A helical minibinder for a MerR family transcriptional regulator

The binder covers a mostly helical surface on a MerR family transcriptional regulator from Actinomycetota. Leucines, isoleucines and methionines form a greasy strip there, interspersed with polar and charged side chains.

Target sequence: MKVTKGKRENPGMNPEGVNPEGTRKGFRKPKDEPLYVISVAARLADVHPQTLRIYERKGLLNPARVRNRRRYSEADIEQCRLIQELTQDMGINLAGVKMILDLQRSLEAMRRRVRALEEELEETRREMEERVRQVRESFRNDIVPVPRGELMLPRQANPFRSQTGFGVSPFPYPGNSPRSRS

Starting binder, 72 residues: SAFKKLLGRLLASAAESGNKKAAEIAQEYMTRLSEVESSSSLSKAEKRRKKREIAQDAIRLLLEAEEEERRR

This is the structural model for those sequences.
């Protein structure tokens, strides 16, 4: 009677090329890459697989579907651990956890939008500065030596207090008088 | 801890979110957390407890500020 010895165990432990810290040579996989089936993800997060299904049903996790199976990313596993910490260590129910996670998502989206708008404004400012430089260079080359008009870019002085390019309404009338609108 | 990272991200995002009330809450509560951490008169356990209380209060206020902003 002969017993066939297949491959030895050690799933998830490769003899070589293993990155114990995950930072050795080569590229780090994006944390959003869907890698793990539910049984593996549950072990990595130290929860029962049904816990992951509950979190999905409650909108706390949104694992990808690959070949009609749930696949969990490293980010999903980290979020599962966060939910565990909020529920077990902070005593927050799942409805409260969802509110906190939605809050974080909303604030981060707003921060990204603000950042994108700031970058757009800076690009516009840079383009305007380049146009001014080009005008100044054409004036320096004496192509058209016209000493008046917009070729002179004066520093704003108080007599030009009507900087109404912004506010065409030269004066919104709500603060015309120094009321207690403070 | 994962919660400490979440709280730091919440407060940083709130400070830069464009919601003025949320930014004020974030700045105030980052200051309070720093004061508790640097205190020489509190034990480790007391610091942990106070930081938890401050964090819960900050989260509640941020939730209220976001809801108020959505109503506008």

The binder's first helix runs from target Leu82 and Glu85 to Arg111, while its third helix covers target Met90, Ile100 and Leu103. Every structure and outcome here is a computed prediction, not a laboratory measurement. Each round alters the parent, meaning the best design so far. Substituted residues always belong to the binder, and the residues they touch belong to the target.

Round 1 changes leucine 6 to histidine and arginine 52 to leucine. Leu6, in the first helix, rests against Leu82 and Gln104, and Arg52, in the third, against Met90. Predicted affinity falls far below the parent's. No reliable bound arrangement emerges, perhaps partly because polar histidine suits a leucine neighbour poorly.

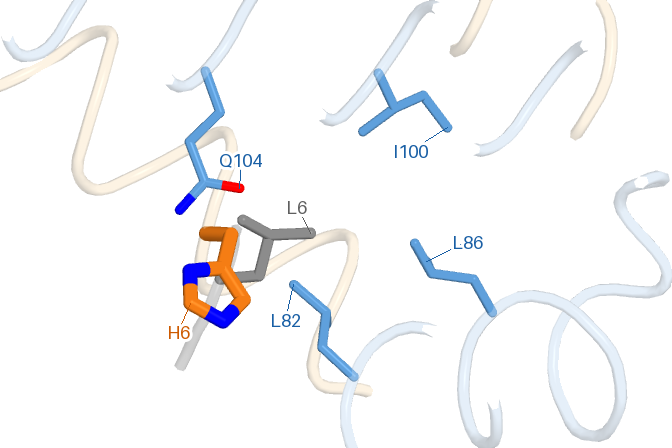
Leucine 6 to histidine, with the old side chain gray, the new one orange, and target Leu82, Leu86, Ile100 and Gln104 blue. Only one of the repeated predictions is pictured each time, with dashes for its possible hydrogen bonds; the description keeps to bonds found in a majority of the models.

Round 2 changes alanine 14 to tryptophan and serine 17 to valine, first-helix positions that touch Leu107 and Met110, respectively. The pair is predicted to be strongly affinity-lowering. The binder cannot be placed with confidence, and tryptophan may be too bulky for alanine's space.

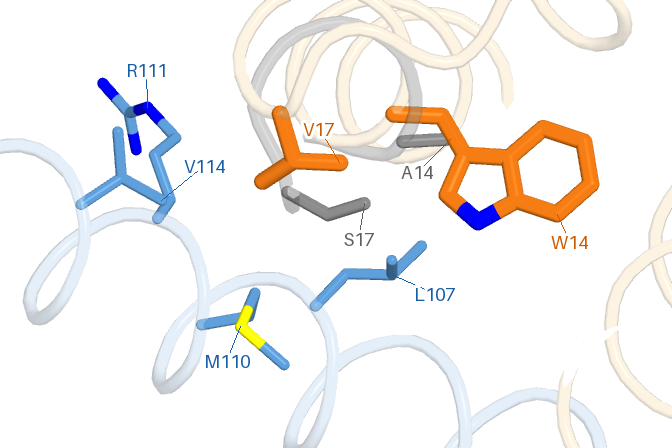
Alanine 14 to tryptophan and serine 17 to valine, with target Leu107, Met110, Arg111 and Val114.

Round 3 changes leucine 10 to phenylalanine and isoleucine 59 to valine. Leu10 meets Leu103 and Gln104, while Ile59, in the third helix, meets Ile100. I read the prediction as a gain for binding, and this variant becomes the parent. Phe10 adds Ile100 and Leu107 to its contacts, and Val59 adds Ile92. Broader hydrophobic coverage probably helps, though either substitution could be responsible.

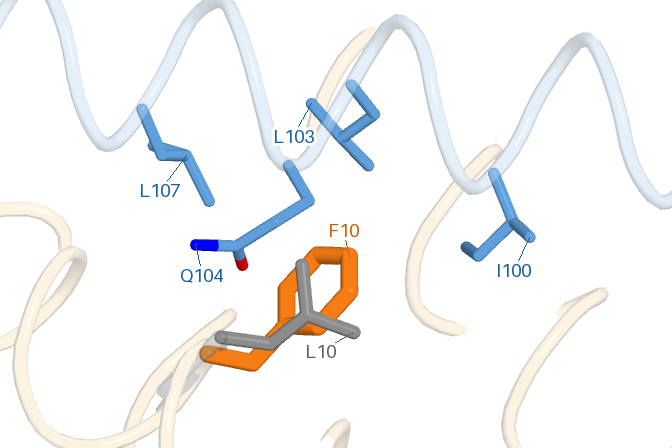
Leucine 10 to phenylalanine, with target Ile100, Leu103, Gln104 and Leu107.

Round 4 changes glutamate 16 to asparagine and arginine 52 to leucine. Glu16 forms salt bridges with Arg111 and Arg115, and Arg52 now hydrogen-bonds to the backbone of Gln88 and Asp89. Predicted affinity goes down sharply. No dependable complex results, plausibly because asparagine lacks the charge and leucine's side chain cannot donate those bonds.

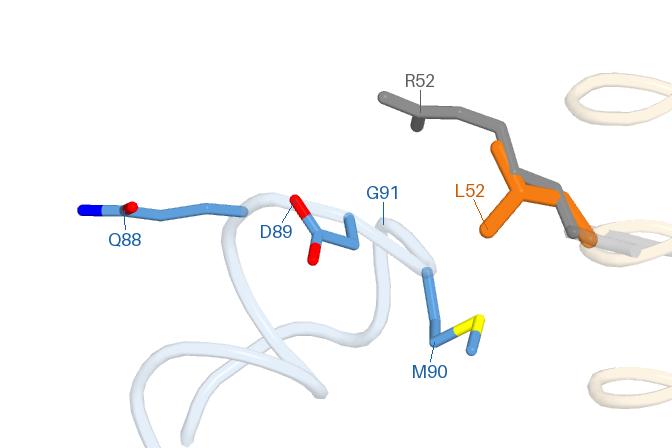
Arginine 52 to leucine, laid onto the parent's pose, with target Gln88, Asp89, Met90 and Gly91.

Round 5 changes glutamate 16 to proline and leucine 63 to alanine. Glu16 pairs with the two target arginines, and third-helix Leu63 lies against Met99 and Ile100. Binding probably deteriorates, according to the prediction. Pro16 touches Arg111 without salt bridges, and Ala63 keeps only Met99. Lost charge, thinner packing and proline's strain on a helix could all contribute.

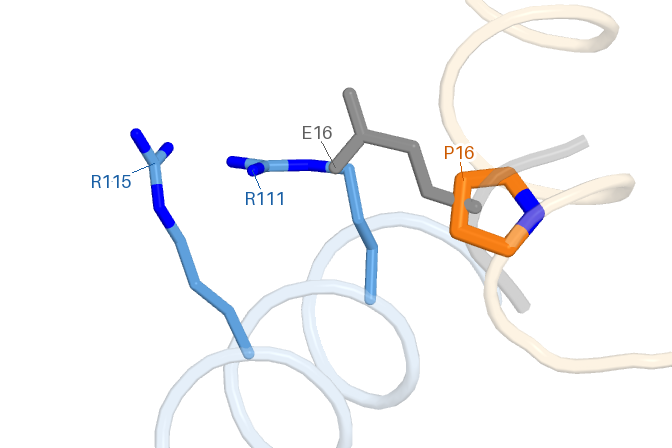
Glutamate 16 to proline, with target Arg111 and Arg115.

Round 6 changes serine 13 to glutamine and serine 17 to asparagine. Ser13 hydrogen-bonds to Gln104 and Glu108, and Ser17 to the backbone of Arg111. Computed affinity is greatly decreased relative to the parent. Of those bonds only the one to Glu108 survives, and binder Phe10 loses its backbone bond to Gln104. Longer polar side chains may fit these close quarters badly.

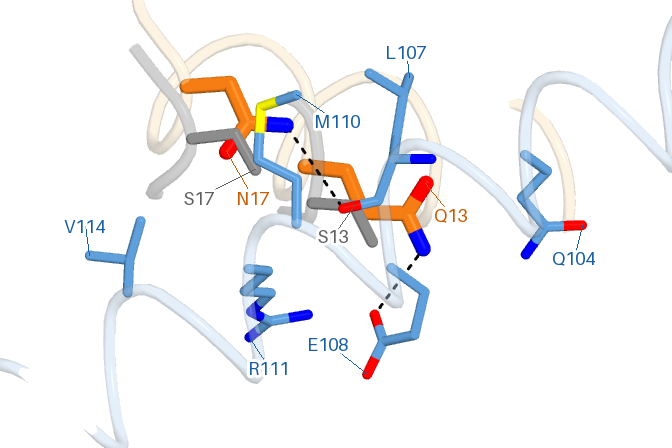
Serine 13 to glutamine and serine 17 to asparagine, with target Gln104, Leu107, Glu108, Met110 and Arg111.

Round 7 changes glutamate 16 to aspartate, opposite the target arginines, and glutamate 66 to methionine, where the third helix touches Leu103. The variant is modelled as affinity-lowering. Asp16 keeps both salt bridges and Met66 adds Leu107, so apart from a bond lost between binder Ser13 and target Gln104, the contacts offer little explanation.

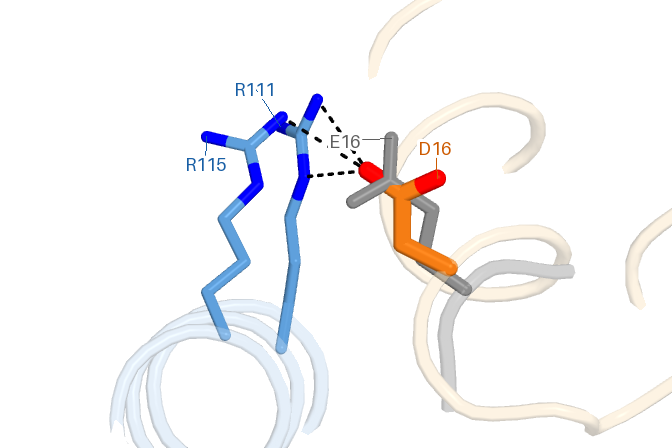
Glutamate 16 to aspartate, with target Arg111 and Arg115.

Round 8 changes serine 13 to lysine and glutamate 66 to histidine. Ser13 bonds to Gln104 and Glu108, and Glu66 leans on Leu103. I take the prediction as a heavy loss for binding. The binder finds no convincing position, possibly because a long, positive lysine is unwelcome near target Arg111.

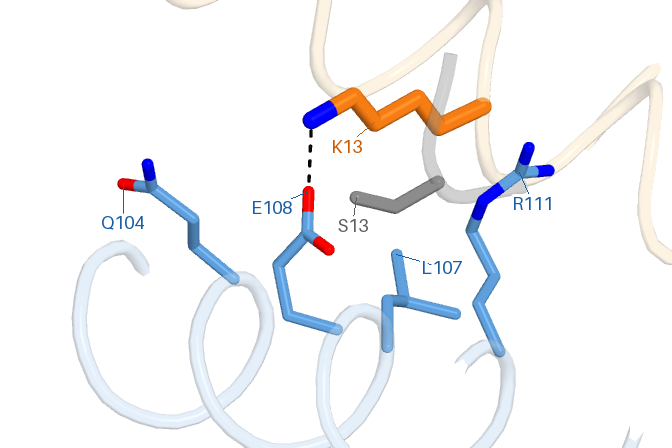
Serine 13 to lysine, with target Gln104, Leu107, Glu108 and Arg111.

Round 9 changes alanine 2 to tyrosine and serine 13 to valine. Ala2 touches Leu82 and bonds through its backbone to Glu85, while Ser13 touches Leu107 alongside its polar partners. Predicted affinity stays about the same, and the parent is kept. The binder shifts: Tyr2 adds Arg81, Val13 lies against Leu107, Met110 and Arg111, and binder Phe10 trades Ile100 and Gln104 for Met110. New packing may offset lost hydrogen bonds.

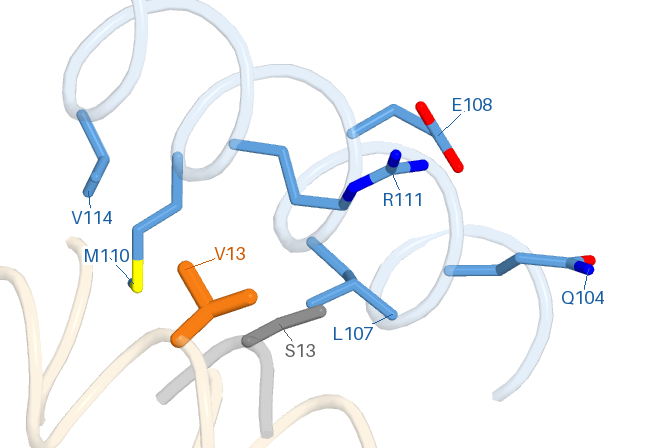
Serine 13 to valine, with target Gln104, Leu107, Glu108, Met110 and Arg111.

Round 10 changes alanine 2 to glutamine, beside Leu82, and leucine 63 to glutamine, beside Met99 and Ile100. Binding is expected to deteriorate severely. Gln2 adds packing against Glu85, but Gln63 loses Ile100, as Ala63 did. Position 63 seems to need a sizeable hydrophobic residue, although neither round tests it alone.

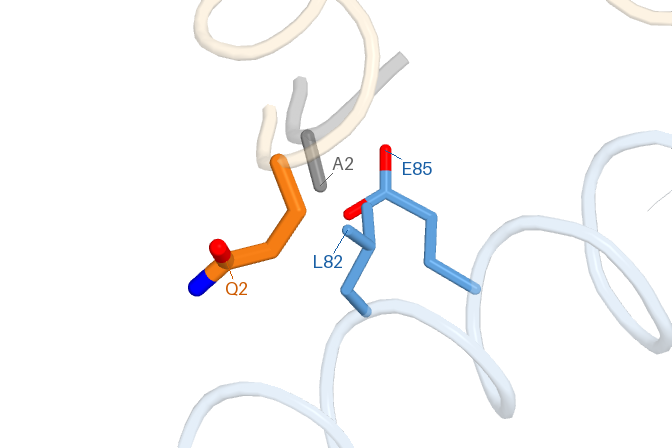
Alanine 2 to glutamine, with target Leu82 and Glu85.

Round 11 changes serine 17 to valine and tyrosine 29 to histidine. Ser17 touches Met110 and bonds to the Arg111 backbone, whereas Tyr29, in the second helix, has no consistent target contact. Predicted affinity increases, and both substitutions carry forward. Val17 nestles against Met110 and Arg111. That nonpolar packing is a plausible cause, though His29 could act indirectly. The result also points suspicion at tryptophan in round 2.

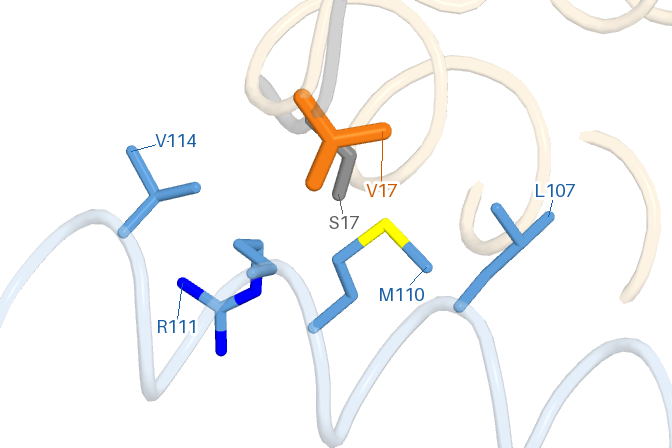
Serine 17 to valine, with target Leu107, Met110, Arg111 and Val114.

Round 12 changes phenylalanine 3 to threonine and phenylalanine 10 to isoleucine. Phe3 covers Leu86 and Met90 and bonds through its backbone to Glu85, while Phe10 spans Ile100, Leu103, Gln104 and Leu107. The pair is computed to be affinity-enhancing and enters the parent. Thr3 keeps those contacts and adds a side-chain hydrogen bond to Glu85, whereas Ile10 retains only Ile100 and Gln104. Binder Ala14 and Lys51 reach Leu107 and Met90, respectively, though Glu16 loses its salt bridge to Arg111. The new bond may help, and smaller side chains may let the helices settle closer.

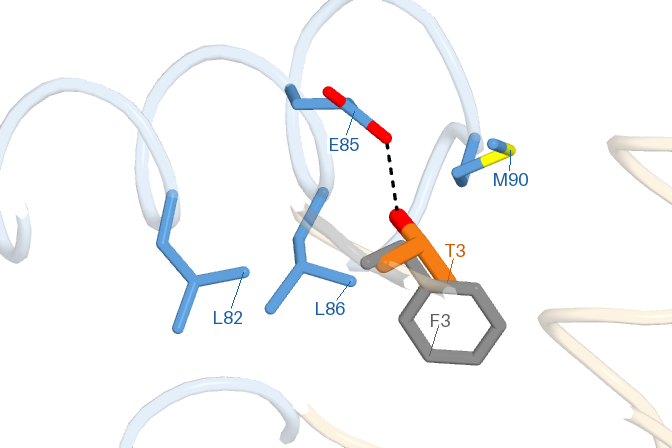
Phenylalanine 3 to threonine, with target Leu82, Glu85, Leu86 and Met90.

Round 13 changes leucine 6 to serine and glutamine 56 to histidine. Leu6 now sits among Leu82, Ile100, Leu101 and Gln104, and third-helix Gln56 bonds to the Met90 backbone. To my eye, this is a large predicted loss for binding. No trustworthy complex appears, and small, polar serine probably leaves a hydrophobic hollow unfilled.

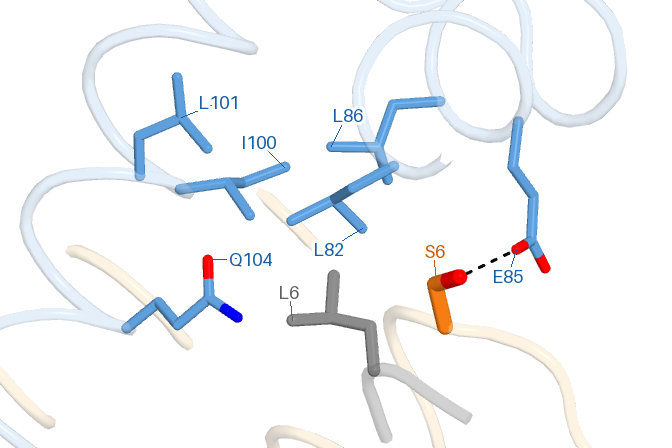
Leucine 6 to serine, with target Leu82, Leu86, Ile100, Leu101 and Gln104.

Round 14 changes arginine 9 to isoleucine and glutamine 56 to asparagine. First-helix Arg9 only grazes Leu82 and Gln104, while Gln56 reaches the Met90 backbone. Predicted affinity goes down steeply. The binder's placement becomes uncertain. Asparagine may be too short for the backbone bond, but Arg9 could matter more than its contacts suggest.

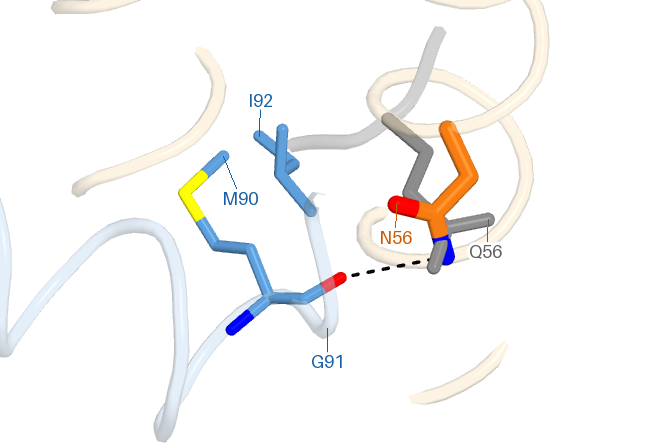
Glutamine 56 to asparagine, with target Met90, Gly91 and Ile92.

Round 15 changes alanine 14 to leucine, against Leu107, and leucine 62 to glutamate, where the third helix meets Ile100. Modelled binding deteriorates greatly. There is no reliable arrangement to inspect, but burying a charge beside isoleucine is likely costly, and a larger residue at 14 may again crowd the interface.

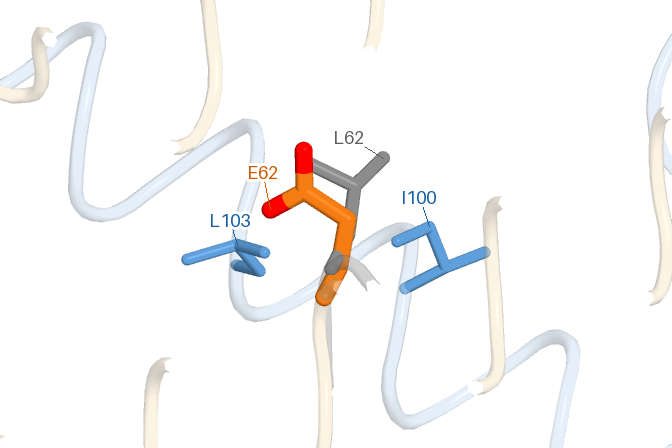
Leucine 62 to glutamate, laid onto the parent's pose, with target Ile100 and Leu103.

Round 16 changes valine 17 to tyrosine and valine 59 to tyrosine. Val17 contacts Met110 and Arg111, and Val59 contacts Ile92 and Ile100. Predicted affinity is far lower than the parent's. The binder has no well-defined seat, suggesting that one or both rings overfill spaces suited to valine.

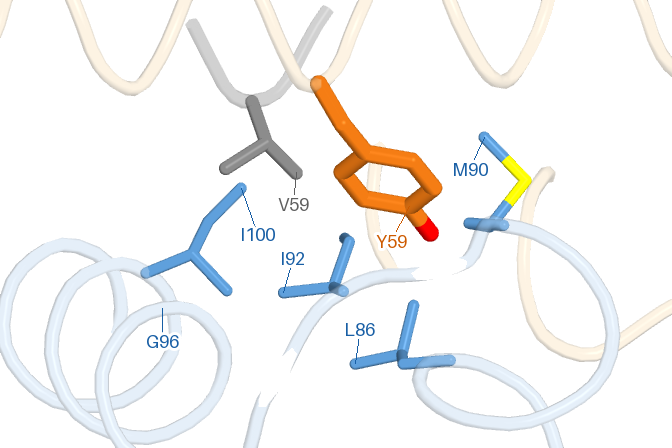
Valine 59 to tyrosine, with target Leu86, Met90, Ile92, Gly96 and Ile100.

The best design comes from round 12 and is predicted to bind far better than the start. It carries Thr3, Ile10, Val17, His29 and Val59.

Final sequence: SATKKLLGRILASAAEVGNKKAAEIAQEHMTRLSEVESSSSLSKAEKRRKKREIAQDAVRLLLEAEEEERRR

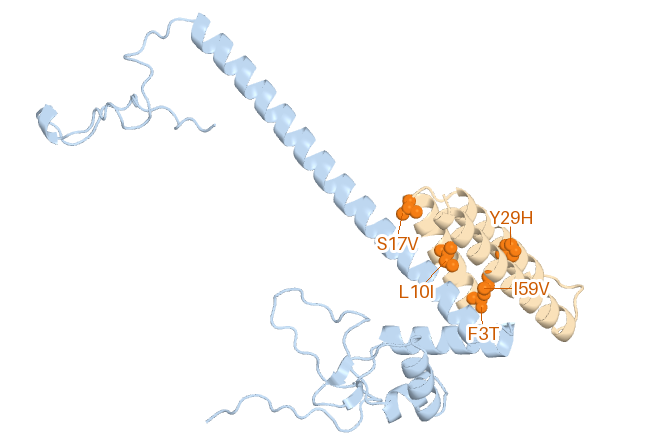
The final complex, with the target pale blue, the binder pale orange, and side chains that differ from the start as orange spheres.

Because substitutions come in pairs, single-position preferences remain inferences. The predictions favor a hydrophobic centre of binder Leu6, Ile10, Val59, Leu62 and Leu63 around target Ile100, with compact residues at 13, 14 and 17 facing target Leu107, Met110 and Arg111. At the edges, they favor Thr3 bonding to target Glu85, Glu16 pairing with target Arg115, and long donors at 52 and 56 reaching the target backbone from Gln88 to Met90. They disfavor polar residues at 6, 62 and 63, alanine at 63, long polar residues at 13, extra bulk at 14, tyrosines at 17 and 59, and the replacements tried for Glu16, Arg52 and Gln56.